Q: The target is a DUF397 domain-containing protein from Pseudonocardiaceae.

Target sequence: MQKYDPITSAARFPEQSWLKATASDANGTGCVTVNMALKSQGIIGLRDSKQPEVGAFVFDLDEWAGFLHGAKNGEFDL

Starting minibinder: GASLFGDGADDPEETRRIVLGAILMMMRRLRGYPPEARRRLRRLRRAASRARSYRRSMELFRRALREYAAAMRS

Predicted starting complex, target first:
Amino acid sequence: MQKYDPITSAARFPEQSWLKATASDANGTGCVTVNMALKSQGIIGLRDSKQPEVGAFVFDLDEWAGFLHGAKNGEFDL
Amino acid sequence: GASLFGDGADDPEETRRIVLGAILMMMRRLRGYPPEARRRLRRLRRAASRARSYRRSMELFRRALREYAAAMRS
């Protein structure tokens, strides 16, 4: 199937390695989480902590670098 | 605790930036797919650009990821 299939790709990442990318989930809102455990294999995962069953968006390393740069510098703003 | 993007993770603007970037990457991934999914994501991105709270940004991210996942599986 597709390299970026959200469910099968998400299942490759170790569950203990999802890290918060946004604020604490103290009030049940959930957070964006990221998984760096497969970086040596060229992929980074991104998912919603409240919807693990939906799967993940999977970056290649070039996409991840662009995403990280743009998010930090506000380059995605309209 | 530290977030991937810094200690200001409770900042609604930082959360908004992360969510906007994620939605744009989803839209880019869907190039070449039927345009309906990307059109729905574009509307969510527009709403995300106006989000003023952490909760609203996360709601929009959640909707966008569901739309993306459905489109990739179709």
């Amino acid at each position: 199937m597709q390299k970026y299939d959200p469910i099968t790709s998400a299942a490759r990442f170790p569950e203990q390695s999802w890290l918060k990318a946004t604020a604490s989930d103290a009030n049940g809102t959930g957070c964006v989480t990221v998984n760096m455990a497969l970086k040596s294999q060229g992929i980074i995962g991104l998912r919603d902590s409240k919807q693990p069953e939906v799967g993940a968006f999977v970056f290649d390393l070039d996409e991840w670098a662009g995403f990280l740069h743009g998010a930090k510098n506000g380059e995605f703003d309209l | 605790g530290a977030s991937l993007f810094g200690d200001g993770a409770d900042d609604p603007e930082e959360t908004r930036r992360i969510v906007l970037g994620a939605i744009l990457m989803m839209m880019r991934r869907l190039r070449g797919y039927p345009p309906e999914a990307r059109r729905r994501l574009r509307r969510l991105r527009r709403a995300a650009s106006r989000a003023r709270s952490y909760r609203r940004s996360m709601e929009l991210f959640r909707r966008a990821l569901r739309e993306y996942a459905a489109a990739m599986r179709s």

All structures and shifts in binding here are computed, not measured.

The first design is L4Y+A22G+R55Y. The binder's loop residue L4 rests on target A21, V34 and W64, while its A22 grazes target L46 and F67, and its R55 grazes N27 and T29. What is the predicted consequence for target engagement?

A: Probably much weaker engagement than the start, which stays the current lead. The binder cannot be placed reliably, so contacts do not explain the loss, and no single change can be blamed.

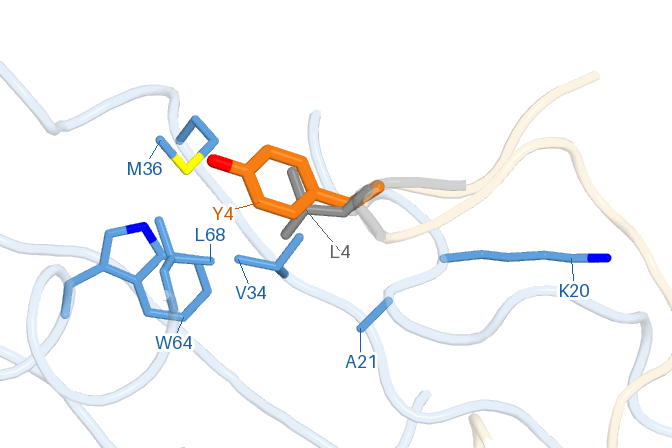
L4Y is shown with the old side chain gray, the new one orange, and target residues including A21, V34 and W64 blue. In every panel, a dashed line is a polar contact in that particular model; only those that persist from model to model count as bonds in the text.

Q: Binder M26 in helix 1 touches target F57. Binder R62 in helix 3 forms a salt bridge with target D48 and a hydrogen bond to the T29 backbone. Does changing both along with L4, as L4H+M26S+R62F, weaken or strengthen binding?

A: It greatly weakens predicted binding, leaving no dependable arrangement on the target. Phenylalanine cannot supply arginine's charge or hydrogen bonds, though the other changes may also hurt.

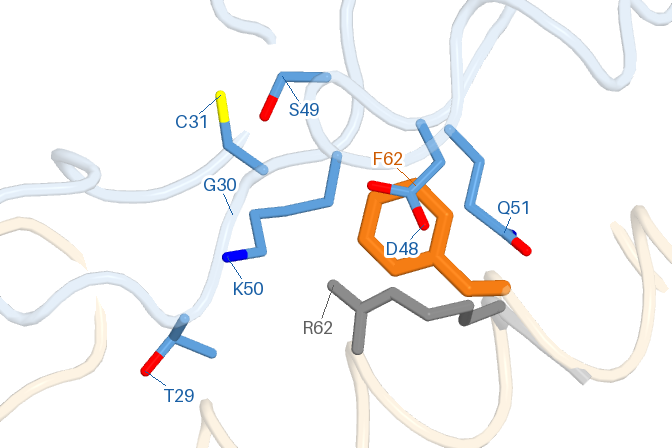
R62F is overlaid on the earlier design's pose, near target T29, D48 and Q51.

Q: In helix 1, binder R17 touches target A71, and I18 touches T22 and V32. In helix 3, L65 meets target R47 and V54. Claim: R17K+I18L+L65F binds better than the current lead. Agree or disagree?

A: Agree, it is predicted to bind better and becomes the current lead. F65 adds target L46, G55, A56 and F57, L18 adds target A21 and F67, and K17 only skims the surface. Broader hydrophobic packing may explain the gain, but the credit cannot be divided.

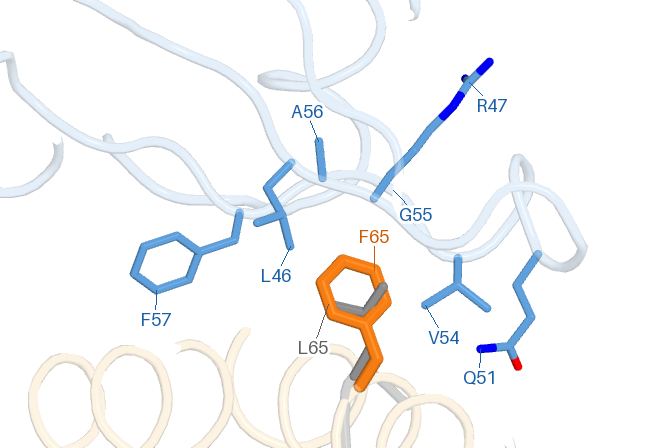
L65F is shown with target L46, R47, V54 and F57.

Q: Binder R29 in helix 1 pairs with target E63 and hydrogen-bonds to the V58 backbone. Y54 in helix 3 hydrogen-bonds to target T22 and the A23 and G30 backbones. With position 65 also reverted, is R29K+Y54E+F65L good or bad for binding?

A: Very bad, by prediction. K29 keeps the salt bridge but loses target V58, E54 trades tyrosine's network for target S24 and A26, and L65 loses target L46 and R47. Any of these losses could contribute.

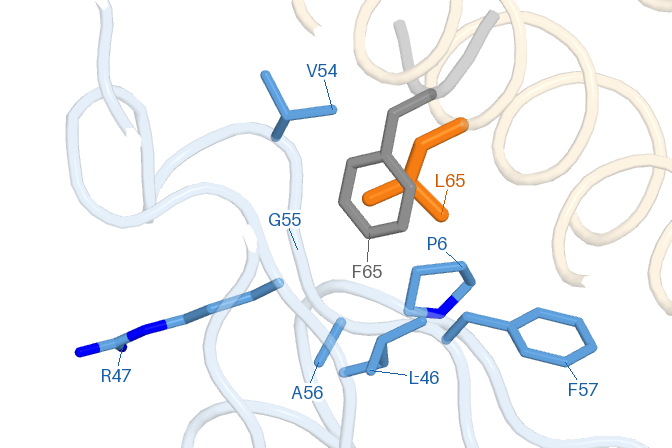
F65L is shown with target P6, L46, R47 and F57.

Q: Binder M25 in helix 1 lies among target F57, F59, E63 and F67. Where does M25F stand relative to the current lead?

A: Ahead in predicted binding, so it is carried forward. F25 keeps those neighbours and also reaches target F76. A large aromatic ring probably fills this phenylalanine-rich patch better than flexible methionine.

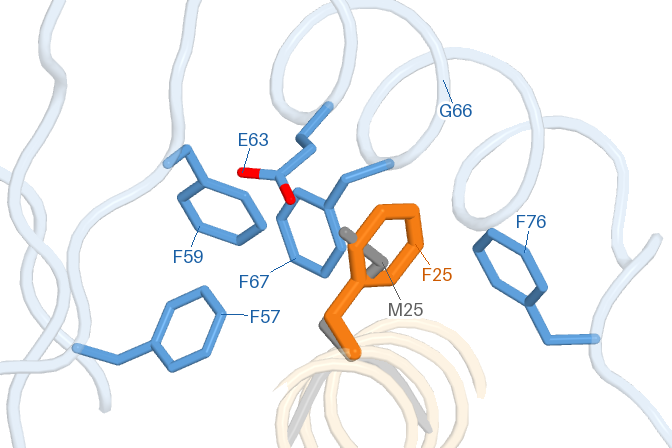
M25F is shown among target F57, F59, F67 and F76.

Q: Binder K17 now touches target G74. Could K17R weaken the interaction?

A: Unlikely; it is expected to stay similar, and the current lead keeps lysine. R17 touches target A71 as well as G74, while binder L20 loses target D77. Either long, positive side chain seems acceptable.

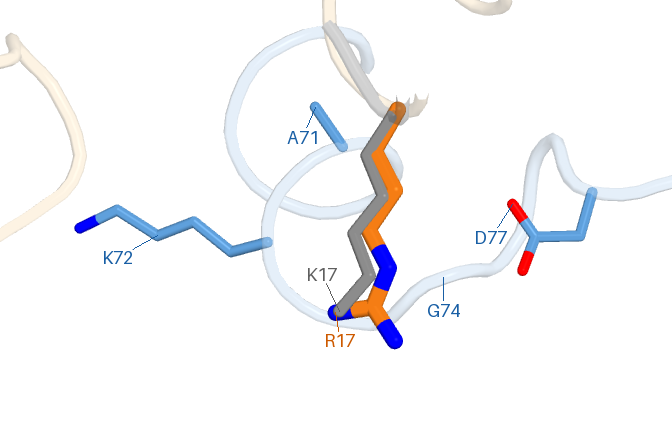
K17R is shown near target A71, G74 and D77.

Q: Besides its bonds to target E63 and V58, binder R29 lies against target Y4 and F57. What does R29M mean for predicted engagement?

A: Probably much weaker engagement. M29 touches target F57 and M1, but both the salt bridge and the backbone hydrogen bond disappear. Nonpolar contact apparently cannot replace arginine's charged, hydrogen-bonding tip.

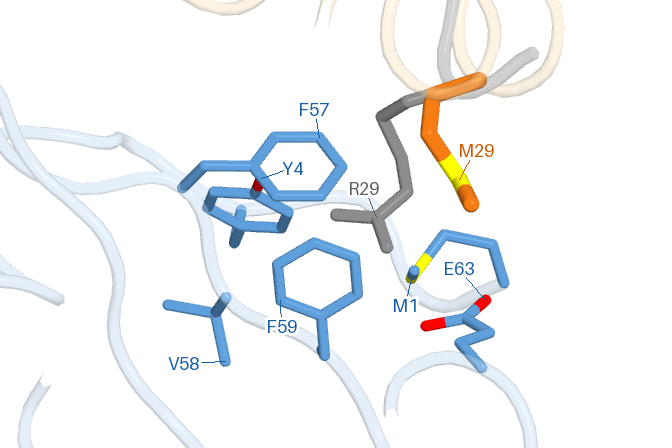
R29M is shown with target M1, F57, V58 and E63.

Q: Binder A69 in helix 3 sits against target P6. Does A69N weaken or strengthen binding?

A: It weakens modelled binding. N69 meets target V54 and G55 instead, and nearby binder F65 loses target F57. The larger, polar side chain may disturb how this helix sits.

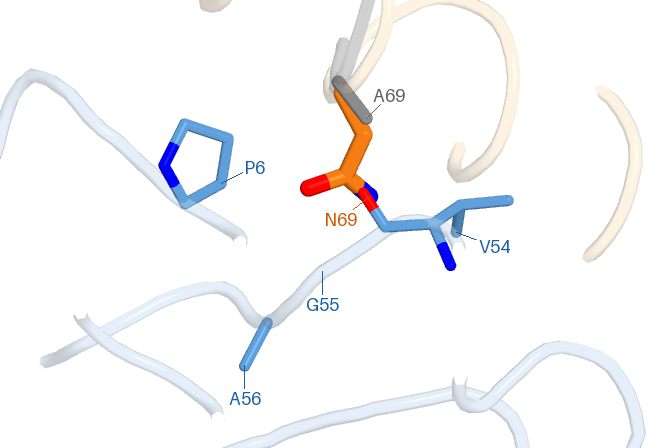
A69N is shown beside target P6, V54 and G55.

Q: Its neighbour, binder Y68, touches target F57. Claim: Y68L is a better binder than the current lead. Agree or disagree?

A: Disagree; it is predicted to bind far worse. Its placement is too uncertain to give new contacts. Leucine may lack the reach or flat ring that suits target F57.

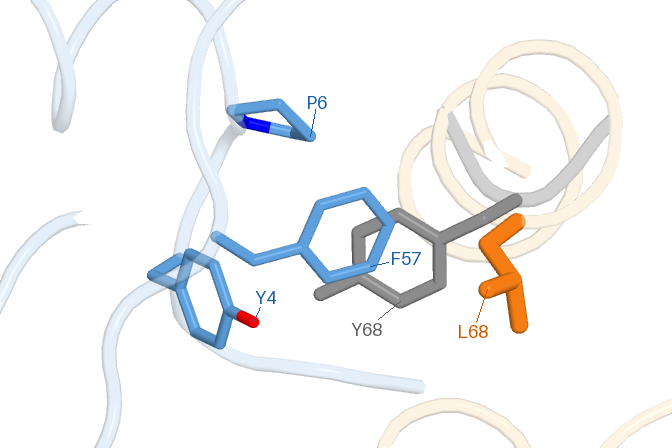
Y68L is shown with target Y4, P6 and F57.

Q: Binder L18 touches target A21, T22, V32 and F67. In helix 3, R66 hydrogen-bonds to target Q51, and A69 meets target P6. Good or bad for binding: L18I+R66L+A69N?

A: Bad, with a large predicted loss. I18 retains only target T22, L66 swaps the hydrogen bond for contact with target V54, and N69 again leaves P6. A69N is unfavorable alone, and the other changes may add to its cost.

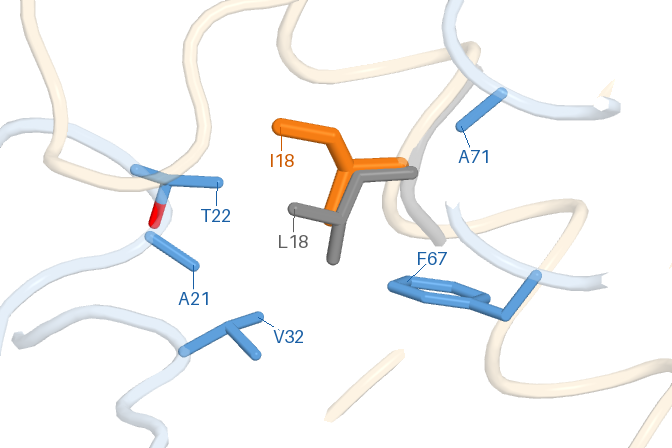
L18I is shown with target A21, T22, V32 and F67.

Q: The binder's loop residue F5 contacts target A21, F67, L68 and K72, while L18 and F65 have the contacts already described. Where does F5L+L18I+F65L stand against the current lead?

A: About level in the prediction, so it is not adopted. L5 touches target A71 and K72, I18 keeps only V32, and L65 only R47. The thinner contacts do not explain the steady result, but these positions seem to tolerate other hydrophobic residues.

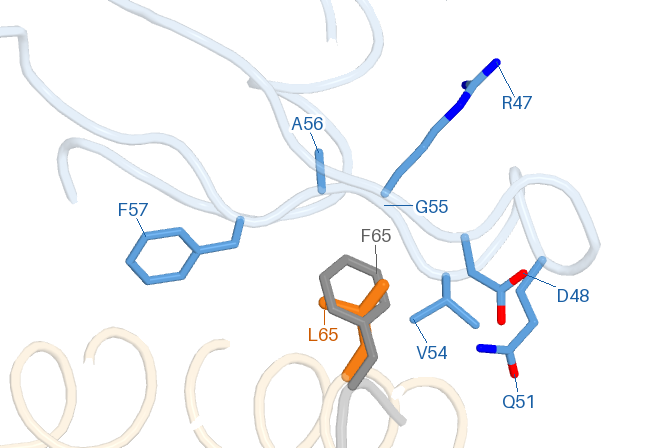
F65L is shown near target R47, V54 and F57.

Q: Binder A2, in the loop, has no lasting target contact. Could A2V+F5L+K17R, which also revisits the residues facing target F67 and G74, weaken the interaction?

A: Unlikely; computed binding stays similar, and the current lead stands. V2 touches target L19 and forms a backbone hydrogen bond with K20, while L5 and R17 both reach target A71. Binder L18 loses target A21, T22 and V32, so gains and losses may cancel.

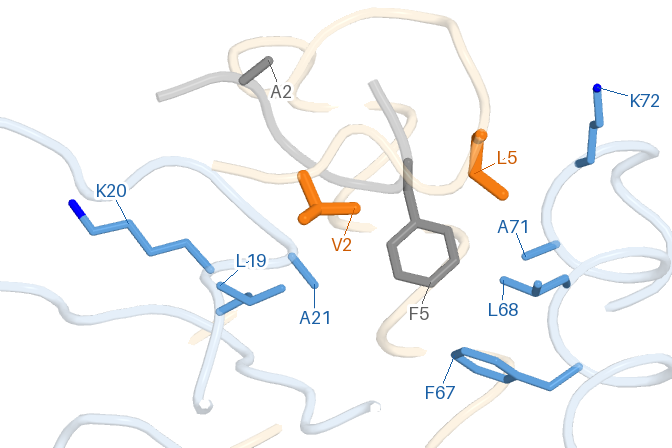
F5L and A2V are shown with target L19, K20, A71 and K72.

Q: In helix 1, binder P12 has no consistent partner, L18 lies against target V32 and its surroundings, and L24 touches target F76. What is the predicted consequence of P12A+L18I+L24V?

A: Probably little change in engagement, so the current lead stays. A12 still has no partner, I18 holds target A21 and V32, and V24 still reaches F76. The hydrophobic contact that remains appears sufficient.

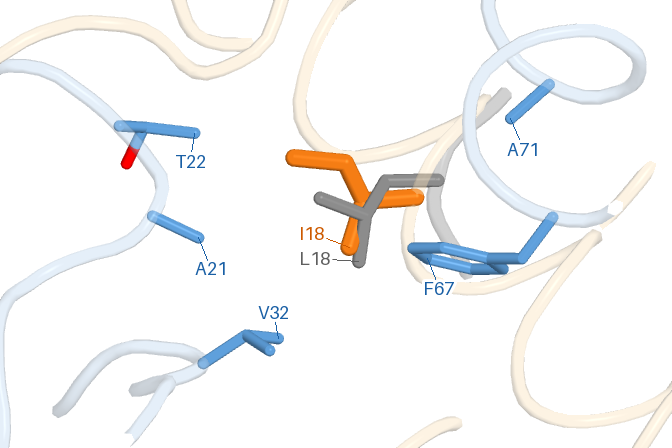
L18I is shown near target A21, V32 and F67.

Q: Binder F65 covers target L46, R47 and the stretch from V54 to F57. Does F65Y weaken or strengthen binding?

A: It sharply weakens predicted binding. Y65 gains hydrogen bonds to the target G55 and A56 backbones but loses L46 and F57. Accommodating the hydroxyl may draw the ring off its hydrophobic seat, and the new bonds may not repay the cost of shedding water.

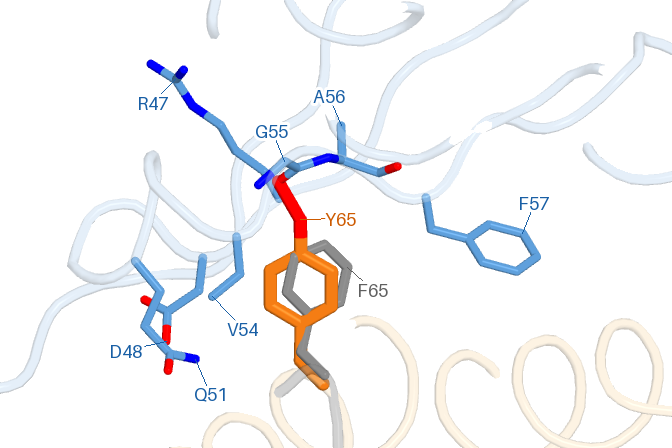
F65Y is shown with target R47, G55, A56 and F57.

Q: Binder L20 in helix 1 touches target F76 and D77. In helix 3, F61 lies on target V32, L46, R47 and D48, beside R62's salt bridge. Claim: L20F+F61H+R62Q binds better. Agree or disagree?

A: Disagree; it is expected to bind far worse, and no trustworthy complex emerges. Histidine is more polar than phenylalanine and glutamine lacks arginine's charge. Both are plausible costs, but neither is isolated.

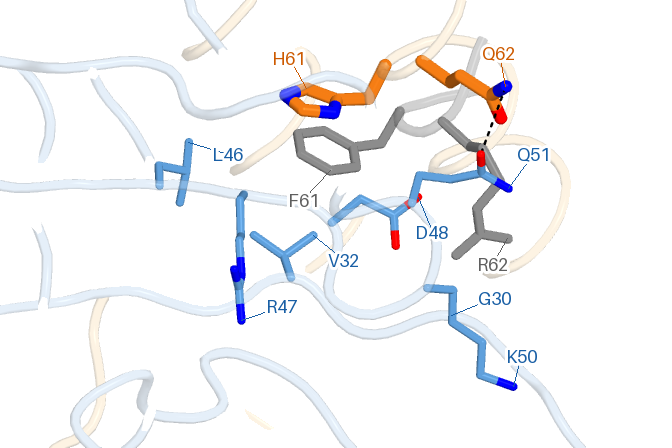
R62Q and F61H are shown with target V32, L46, D48 and Q51.

Q: Take binder L20 and F61 again, along with A69 against target P6. Good or bad for binding: L20V+F61K+A69I?

A: Very bad in the prediction, with the binder's position unresolved. Lysine would bring a charge to hydrophobic target V32 and L46, and isoleucine could crowd P6, but there are no reliable contacts to confirm either idea.

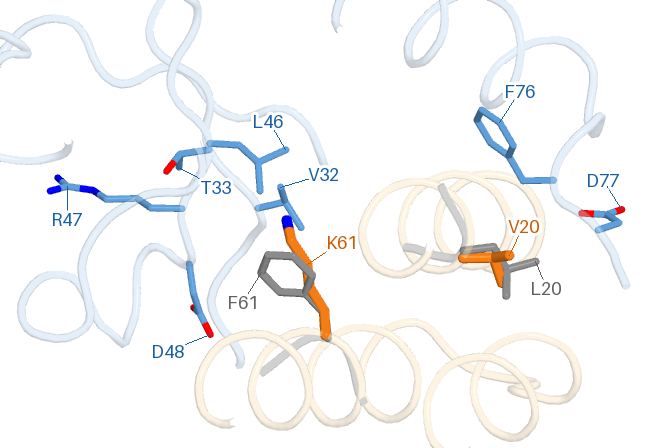
F61K and L20V are overlaid on the earlier design's pose, near target V32, L46 and F76.

Q: Binder R62 engages target T29, D48, K50 and Q51. Where does R62K stand relative to the current lead?

A: Far behind in predicted binding, with no convincing placement. Positive charge alone seems insufficient. Arginine's branched tip can probably serve target D48 and the T29 backbone together in a way lysine's cannot.

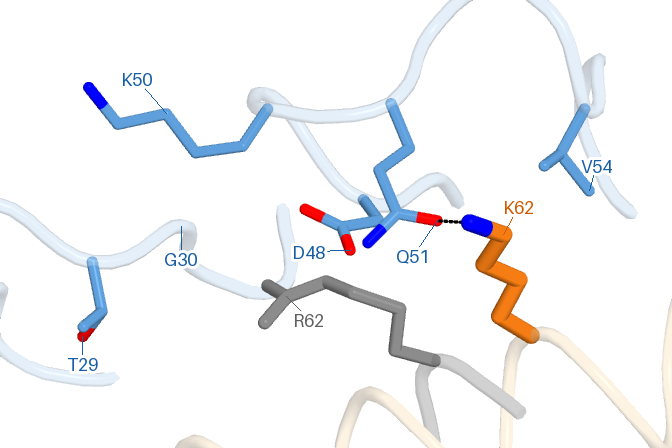
R62K is shown with target T29, D48, K50 and Q51.

Q: G1, at the binder's N-terminus, makes no regular contact. Could G1S weaken the interaction?

A: Unlikely; modelled binding is about the same, and glycine stays. S1 only brushes target A23, probably too lightly to matter.

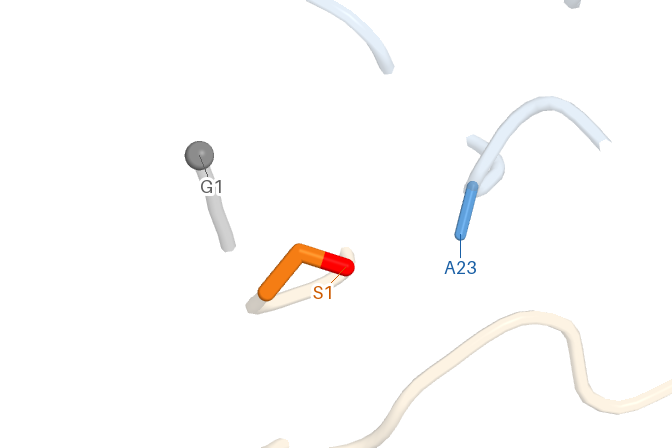
G1S is shown near target A23, with the old binder overlaid on the new pose.

Q: Binder F5 faces target F67 and L68, R29 links target E63 and V58, and F65 spans target L46 and F57. What does F5L+R29K+F65L mean for predicted engagement?

A: Probably weaker engagement. L5 shifts toward target A71, L65 loses L46 and R47, and K29 keeps the salt bridge but loses target Y4 and V58. Both leucines are tolerated alongside L18I, which points to R29K without proving it responsible.

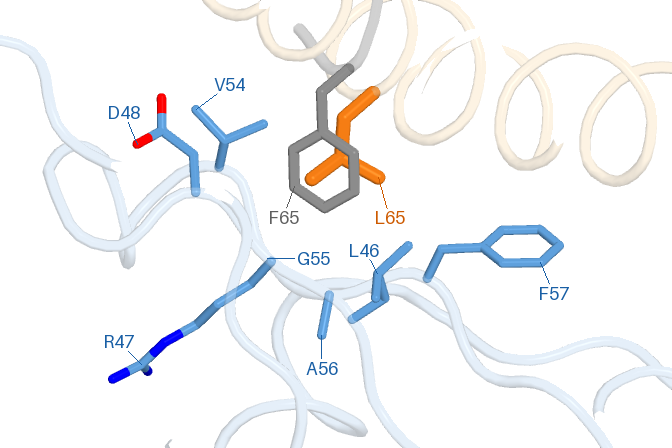
F65L is shown with target L46, R47, A56 and F57.

Q: Which design is best overall?

A: The one carrying R17K+I18L+M25F+L65F. It is predicted to bind far better than the start, with a confidently modelled interface.

Final sequence: GASLFGDGADDPEETRKLVLGAILFMMRRLRGYPPEARRRLRRLRRAASRARSYRRSMELFRRAFREYAAAMRS

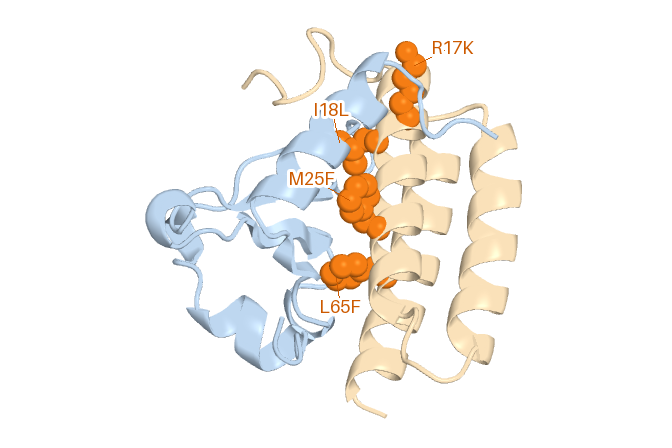
The whole final complex is shown with the target pale blue, the binder pale orange, and side chains that differ from the start as orange spheres.

Q: What does this target want from a binder?

A: The predictions favor aromatic packing anchored by arginines. On the binder, that means F25 in the target's phenylalanine patch, Y68 against target F57, and R29 and R62 joining target E63 and D48 to nearby backbone groups. They also favor small alanine at 69 and a nonpolar residue at 65, where phenylalanine belongs to the best design and leucine can be tolerated. Keeping Y54's hydrogen bonds and the hydrophobic L4 and F61 looks prudent, though that evidence comes only from combined changes.

Binder positions 1, 2, 5, 12, 17, 18 and 24 appear more forgiving of modest substitutions. The predictions argue against methionine and probably lysine at 29, lysine at 62, tyrosine at 65, leucine at 68 and asparagine at 69.